# Fitting a minibinder to a strand surface of aegerolysin

This site on an aegerolysin from the Terrabacteria group posed a mixed chemical problem: a binder had to cover exposed nonpolar side chains while satisfying the charges and backbone groups around them.

Target sequence: MASSLQFHCIINNRCDVPLKVKETYHRSGRWYPEEVSQPKDVPAKQVIKAFASSGRIASSSGTEGYVIYQLGNEPNAWIKIYWDVPWLTNSNNKFKIETSHENIIVQTDGFIGTGSVENILLKVIDLRD

Starting 63-residue minibinder: NNGLSAEELEAHLPETKREFDEDEARAEAAGPDGDEVRLYTPEEMVNTIALFEQAIARRKARQ

This is the structural model for those sequences.
């Protein structure tokens, strides 16, 4: 049973190449809704709901993990999306973006930092030539 | 990369600056826990803006 502790990620891919799922990890939680078994690749120039994750009521846990997207067929060009929406609601939520290259920019909108639900819109912009 | 023109990048830069202002506001609103909710350091903000400006300049030079 999904909990009220949730992380939702919409990705606006401004690149000319798809963002391909390279790696996923949950320290706690699971993909949400349960029918969605993994994050989606994001086609070039598209905006989609890429993934969502929820805590687990049965284990009294929030959701924490990461997804790594590769730019196209370049294994050394990637972004890492880390989140933590903890079970203890008086704790702050965490969100971090890491990229493999300073010219790969991820703009973030919607991060609140507290509460039970984060709805994040990411915009991925590749400034490399 | 090659996908965005100078003009498109110019349109994204104010959005990026607004995001940075919102990050500072979020940190201020959190009080003593502000650093836990920050997405960016001031150095990262300055560097990101510089990278946008450099990319815009390069694309204009090719036009």
């Amino acid at each position: 049973m999904a909990s009220s502790l949730q992380f939702h990620c919409i990705i606006n891919n401004r690149c000319d190449v798809p963002l391909k799922v390279k790696e996923t990890y949950h320290r706690s939680g699971r993909w949400y809704p349960e029918e969605v078994s993994q994050p989606k690749d994001v086609p070039a120039k598209q905006v989609i709901k890429a993934f969502a994750s929820s805590g687990r009521i049965a284990s009294s846990s929030g959701t924490e993990g990461y997804v790594i997207y590769q730019l196209g067929n370049e294994p050394n060009a990637w972004i890492k999306i880390y989140w933590d929406v903890p079970w203890l609601t008086n704790s702050n939520n965490k969100f971090k973006i890491e990229t493999s290259h300073e010219n790969i920019i991820v703009q973030t909108d919607g991060f609140i930092g507290t509460g039970s639900v984060e709805n994040i819109l990411l915009k991925v912009i590749d400034l490399r030539d | 990369n090659n996908g965005l023109s100078a003009e498109e990048l110019e349109a994204h830069l104010p959005e990026t600056k607004r995001e940075f202002d919102e990050d500072e506001a979020r940190a201020e609103a959190a009080g003593p826990d502000g650093d836990e909710v920050r997405l960016y350091t001031p150095e990262e903000m300055v560097n990101t803006i510089a990278l946008f400006e450099q990319a815009i300049a390069r694309r204009k030079a090719r036009q």

The binder met the site with two helices and their neighboring loops. Every structure and binding outcome here was computed, with nothing measured. Each step made replacements in the incumbent, the best binder so far.

## 1. Y40F

The thing to know about Y40F is that it weakened the predicted interaction. Loop residue Y40 had only grazed target V106, Q107 and T108, yet without its hydroxyl the binder could not be placed reliably. Those faint contacts did not explain the loss.

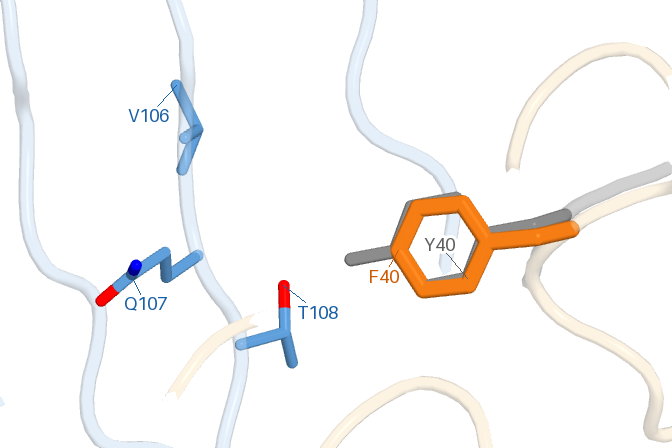
Y40F near target V106, Q107 and T108, with the old side chain gray, the new one orange and target residues blue. Throughout, dashed lines are the polar contacts of just the one model drawn; the text follows the consensus of the predictions, so the two can differ.

## 2. N2K

My reading of the prediction was that N2K strengthened binding, and it was kept. In the N-terminal loop, N2 had brushed target D16 and R128, whereas K2 made a backbone hydrogen bond to D16. Lysine may also have suited the acidic surroundings.

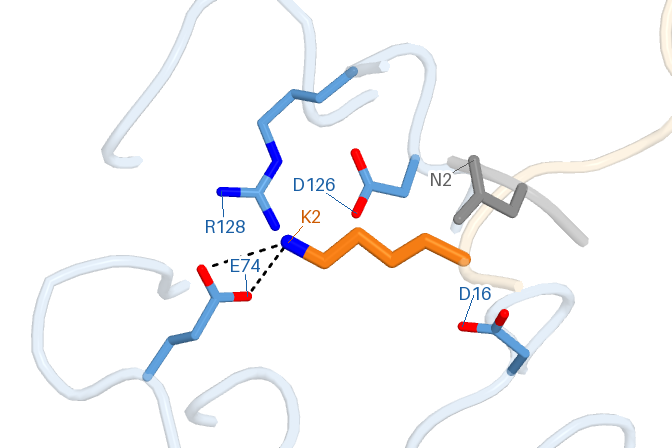
N2K with target D16, E74, D126 and R128.

## 3. H12N

Benchmarked against the incumbent, H12N ranked higher for predicted binding and was carried forward. On helix 1, N12 retained hydrogen bonds to target Q107 and K123 but gave up histidine's packing against R14, K123 and I125. Binder Y40 also displaced E19 as the partner of the target T108 backbone. A compact amide perhaps fitted this polar spot better than a ring.

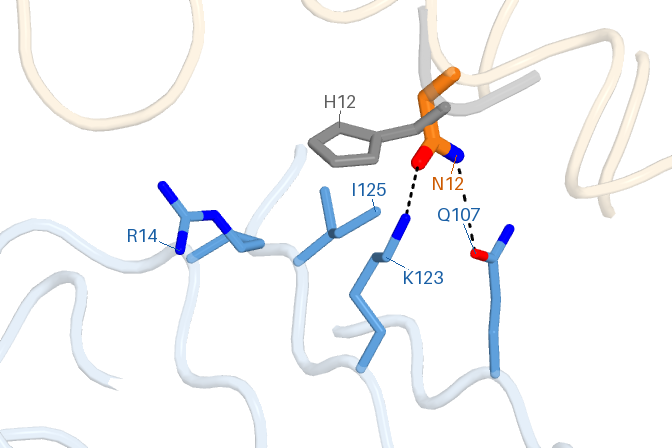
H12N with target R14, Q107, K123 and I125.

## 4. K2H

K2H left the modelled interaction about the same, so K2 stayed. The lysine now only skimmed target D16, while histidine lay against D126, R128 and D129, hydrogen bonding to D126 and the D129 backbone. Binder E19 took target T108 back from Y40. The added contacts brought no evident benefit.

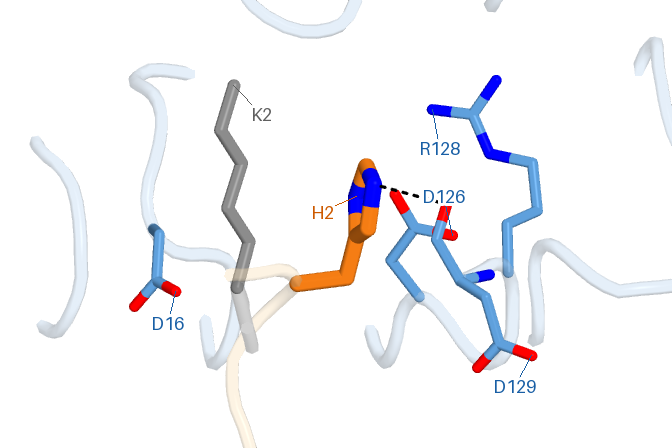
K2H with target D16, D126, R128 and D129.

## 5. K2Y+R26V+Y40Q+N47H

I took the prediction to mean that K2Y+R26V+Y40Q+N47H greatly weakened binding. No dependable pose emerged. Binder R26 and Y40 had hydrogen bonded to the target backbone at F111 and T108, respectively, while K2 and N47 had touched little. Valine could not supply arginine's bond, though no replacement was isolated.

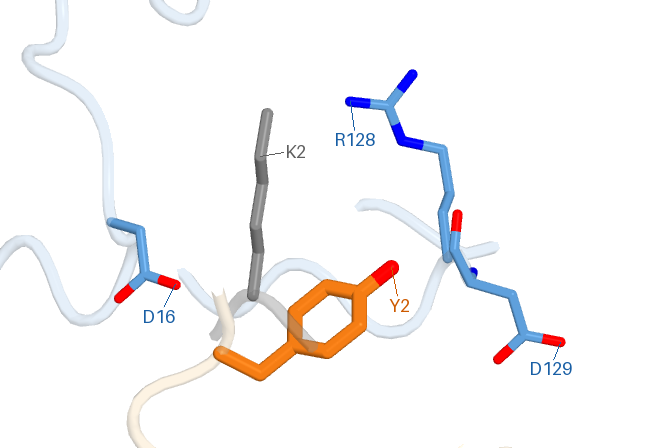
K2Y laid onto the earlier pose, with target D16, R128 and D129.

## 6. E36Y+L39H+F52L+R62A

Against the incumbent, E36Y+L39H+F52L+R62A ranked far lower for predicted binding, and its placement was uncertain. Binder L39 had covered target F95, T108 and F111, and binder F52 had covered I105, I125 and L127. Disturbing both patches probably compounded the removal of E36's hydrogen bond to target N92 and R62's salt bridge to D129.

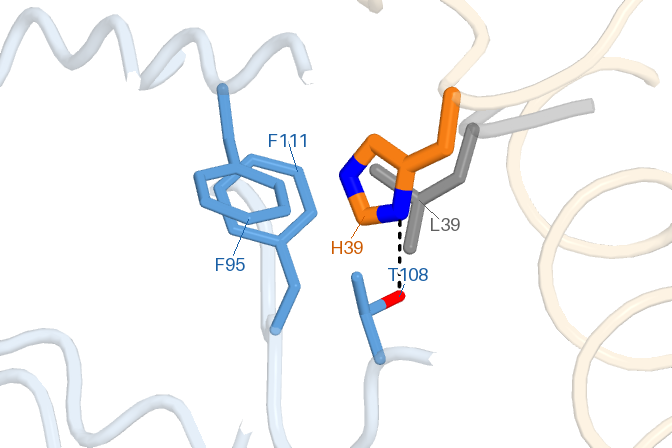
L39H with target F95, T108 and F111.

## 7. F52W

The main point about F52W is that it weakened the computed interaction. On helix 2, tryptophan still reached target I125 and L127, but both it and binder T48 lost target I105. Binder E19 again replaced Y40 at target T108. The larger ring seemed to fit the nonpolar patch less well.

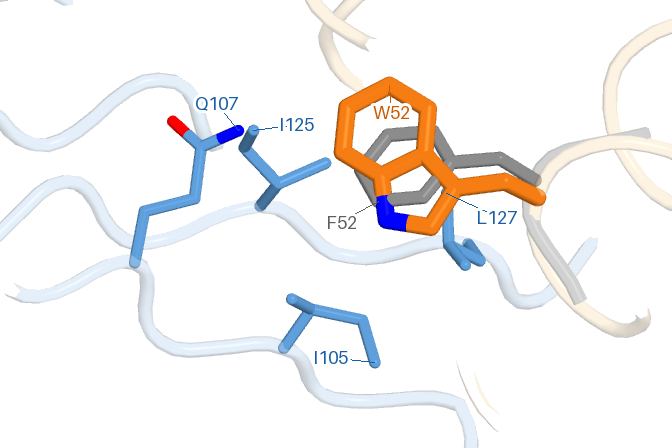
F52W with target I105, Q107, I125 and L127.

## 8. N1S+G34A+M45Q+N47K

My guess from the model was that N1S+G34A+M45Q+N47K strengthened binding, and it became the incumbent. On helix 2, K47 formed a salt bridge with target E102, where N47 had lacked a steady partner. Binder S1 remained peripheral, A34 and Q45 made no lasting contact, and E19 regained target T108 from Y40. The new charge pair was a plausible cause but was not tested alone.

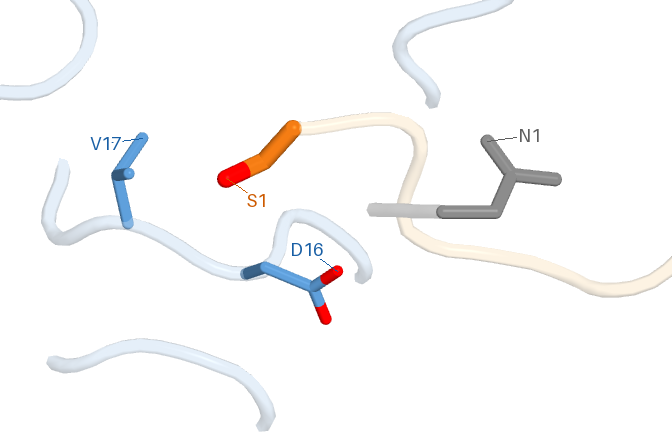
N1S with target D16 and V17, the old binder laid onto the new pose.

## 9. E19D

Compared with the incumbent, E19D ranked far lower for predicted binding. From helix 1, glutamate had rested on target Q107 and T108 and hydrogen bonded to the T108 backbone. Aspartate, one methylene shorter, merely grazed Q107, and binder N12 lost its bond to that residue. Reach apparently mattered, since the charge was unchanged.

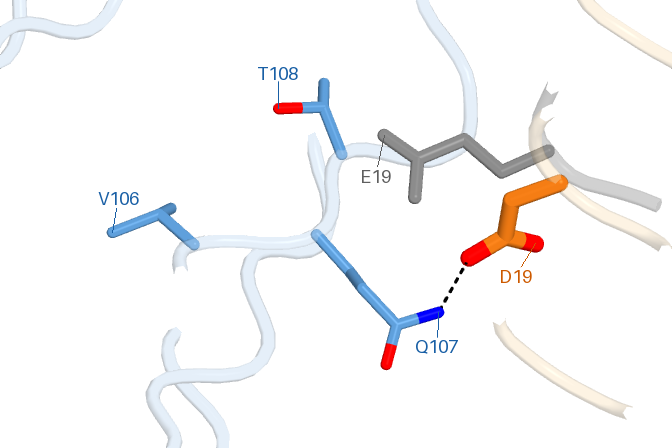
E19D with target V106, Q107 and T108.

## 10. R59F

The thing to know about R59F is that it weakened the modelled interaction. On helix 2, arginine had paired with target D129 and hydrogen bonded to the backbone of L127 and R128. Phenylalanine, with neither charge nor side-chain donors, found no steady partner.

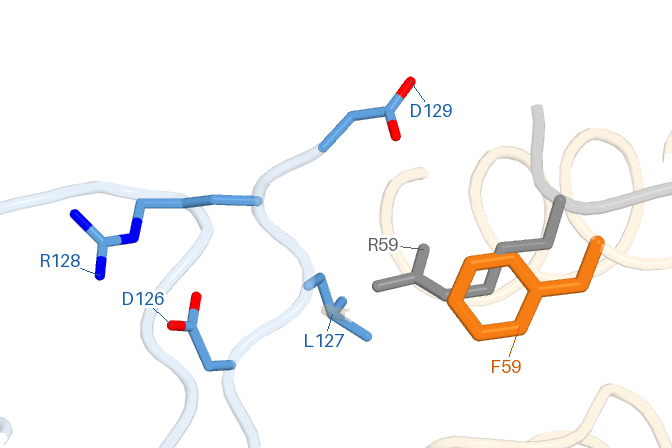
R59F with target D126, L127, R128 and D129.

## 11. K2L+N12D+D33V+K47D

My reading was that K2L+N12D+D33V+K47D sharply weakened predicted binding. The pose was unresolved. Binder K2 had been marginal, but N12 had bonded to target Q107 and K123, D33 to target N92, and K47 to target E102. Repulsion between the new D47 and target E102 was one of several possible causes.

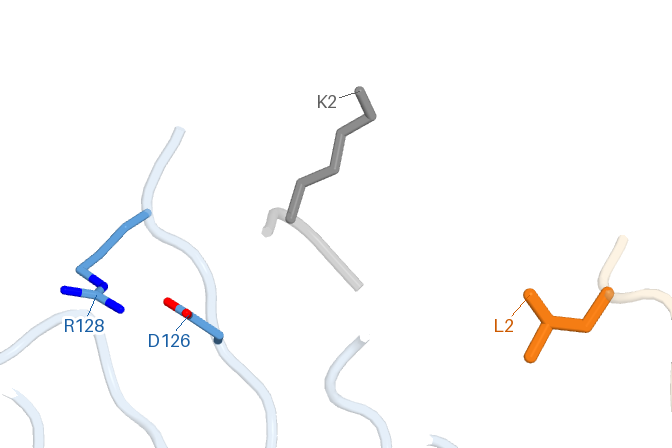
K2L laid onto the earlier pose, with target D126 and R128.

## 12. K2R+E15T+E36R+R58M

Benchmarked against the incumbent, K2R+E15T+E36R+R58M ranked far lower for computed binding. T15 and M58 lost the salt bridges to target K123 and D129, respectively, and R36 touched target N92 without the former hydrogen bond. Binder R2 paired with target E74 but approached the like-charged R128. Together, the polar losses probably outweighed that gain.

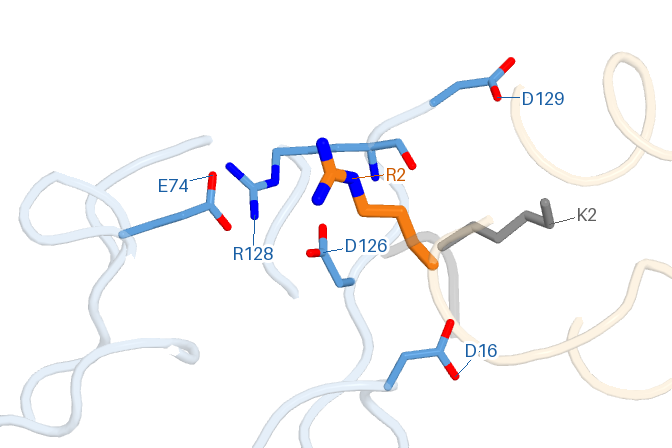
K2R with target D16, E74, D126, R128 and D129.

## 13. N12F+E22G+D33E+R62A

N12F+E22G+D33E+R62A weakened the predicted interaction. F12 lay against target R14, K123 and I125, much as histidine had, but lacked the K123 hydrogen bond. Binder A62 lost the bridge to target D129, while E33 still bonded to target N92. G22 removed a like charge near target D109, though glycine may have loosened helix 1. These effects could not be separated.

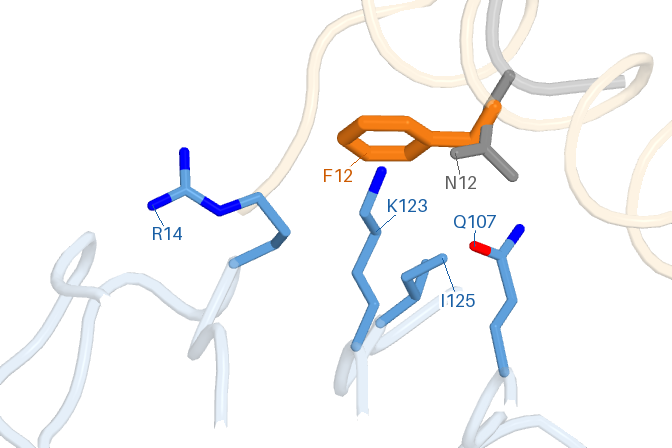
N12F with target R14, Q107, K123 and I125.

## 14. R26H+Y40F+L51I+R62Y

My guess from the model was that R26H+Y40F+L51I+R62Y greatly weakened binding. No trustworthy complex resulted. Binder R26, L51 and R62 had engaged target F111, E102 and D129, respectively. Y40F had already hurt on its own, but its share here was unknown.

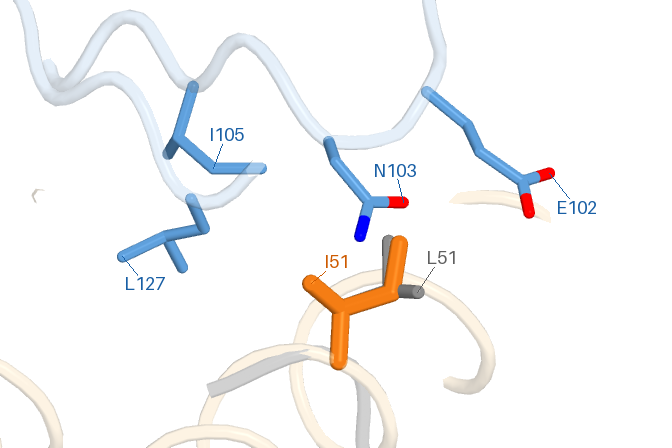
L51I with target E102, N103, I105 and L127.

## 15. R26Y

Set beside the incumbent, R26Y ranked far lower for predicted binding. On helix 1, arginine had leaned on target F111 and bonded to its backbone, whereas tyrosine moved both contacts to I112. Far away, binder G3 lost target K45 and L4 lost target R14 and I125, while E8 and N12 picked them up. This suggested an unfavorable shift of the whole binder.

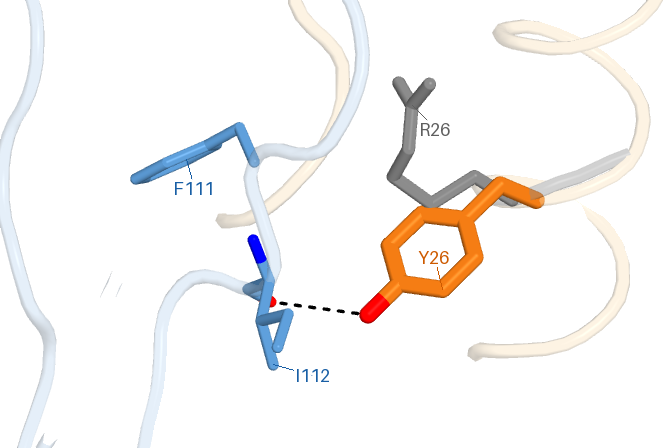
R26Y with target F111 and I112, the old binder laid onto the new pose.

## 16. L39Q

The main point about L39Q is that it severely weakened the computed interaction. The loop leucine had nestled against target F95, T108 and F111. Glutamine hydrogen bonded to T108 and touched D109 but left both aromatic rings, and the binder's N-terminal contacts shifted as in step 15. A polar bond seemed a poor substitute for hydrophobic burial.

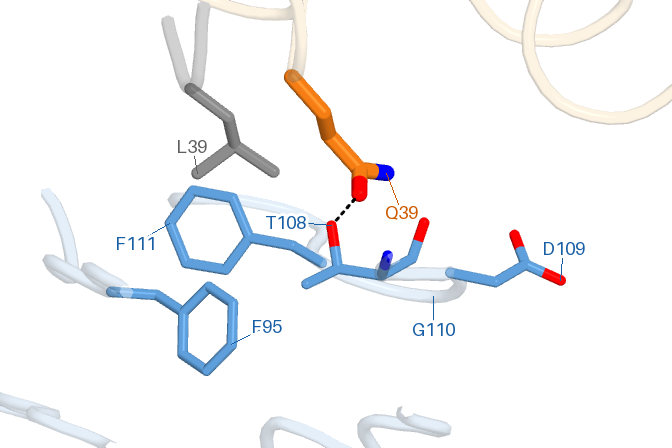
L39Q with target F95, T108, D109 and F111.

## 17. N12Y+E15Q+K47I+L51Y

I read N12Y+E15Q+K47I+L51Y as greatly weakening predicted binding. Q15 reduced the salt bridge with target K123 to a hydrogen bond, and I47 lost target E102, which Y51 still touched. Y12 traded its predecessor's bond to target K123 for packing against R14, K123 and I125. The lost charge pairs likely contributed.

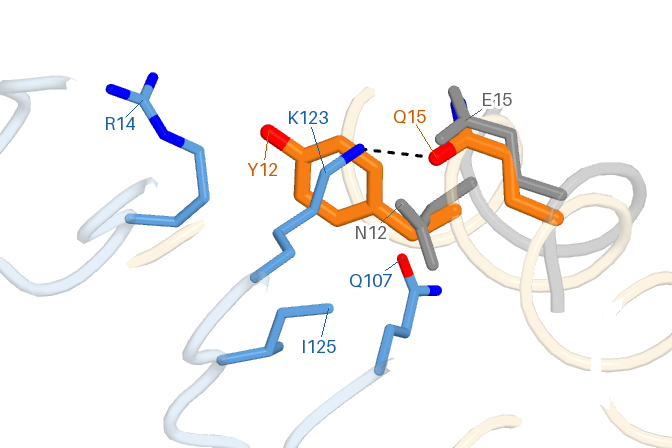
N12Y+E15Q with target R14, Q107, K123 and I125.

## 18. N12S+E22R+E36D+F52Y

Against the incumbent, N12S+E22R+E36D+F52Y ranked lower for modelled binding. R22 turned a like-charge approach to target D109 into a salt bridge. However, the shorter S12 and D36 lost their hydrogen bonds, Y52 kept only L127 of the target's nonpolar patch, and binder R59 lost its bond to that residue's backbone. Any benefit from R22 may have been masked.

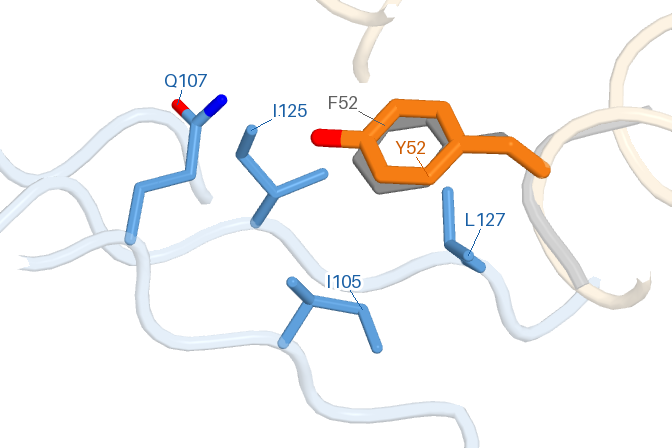
F52Y with target I105, Q107, I125 and L127.

## What the predictions favored

The best design came from step 8 and carried N1S+N2K+H12N+G34A+M45Q+N47K. It ranked far above the start for predicted binding, with a confidently modelled interface.

Final sequence: SKGLSAEELEANLPETKREFDEDEARAEAAGPDADEVRLYTPEEQVKTIALFEQAIARRKARQ

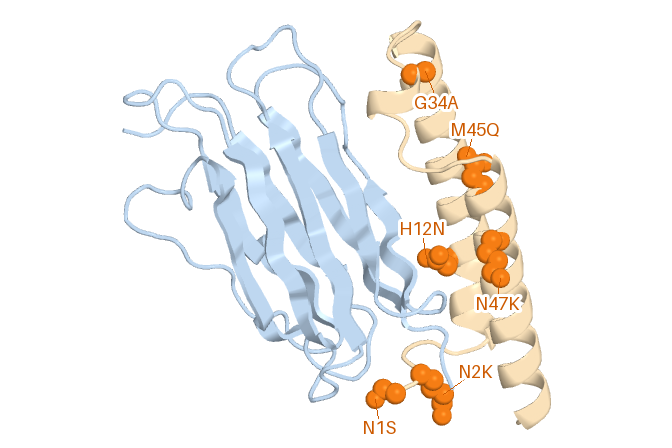
The final complex, with the target pale blue, the binder pale orange and side chains that differ from the start as orange spheres.

The predictions favored two well-fitted hydrophobic anchors: binder L39 against target F95 and F111, and binder F52 against target I105, I125 and L127. Around them, they favored long polar side chains that reached the target backbone, with E19 bonding to T108, R26 to F111, and R59 to L127 and R128. A compact amide suited binder position 12, tyrosine beat phenylalanine at 40, and lysine or histidine served at 2.

Complementary charges also appeared useful, although the evidence came from combined replacements: binder E15 opposite target K123, K47 opposite target E102, and R58 and R62 opposite target D129. The predictions argued against making binder position 39 polar, enlarging 52, shortening 19, or exchanging the arginines at 26 and 59 for aromatic rings.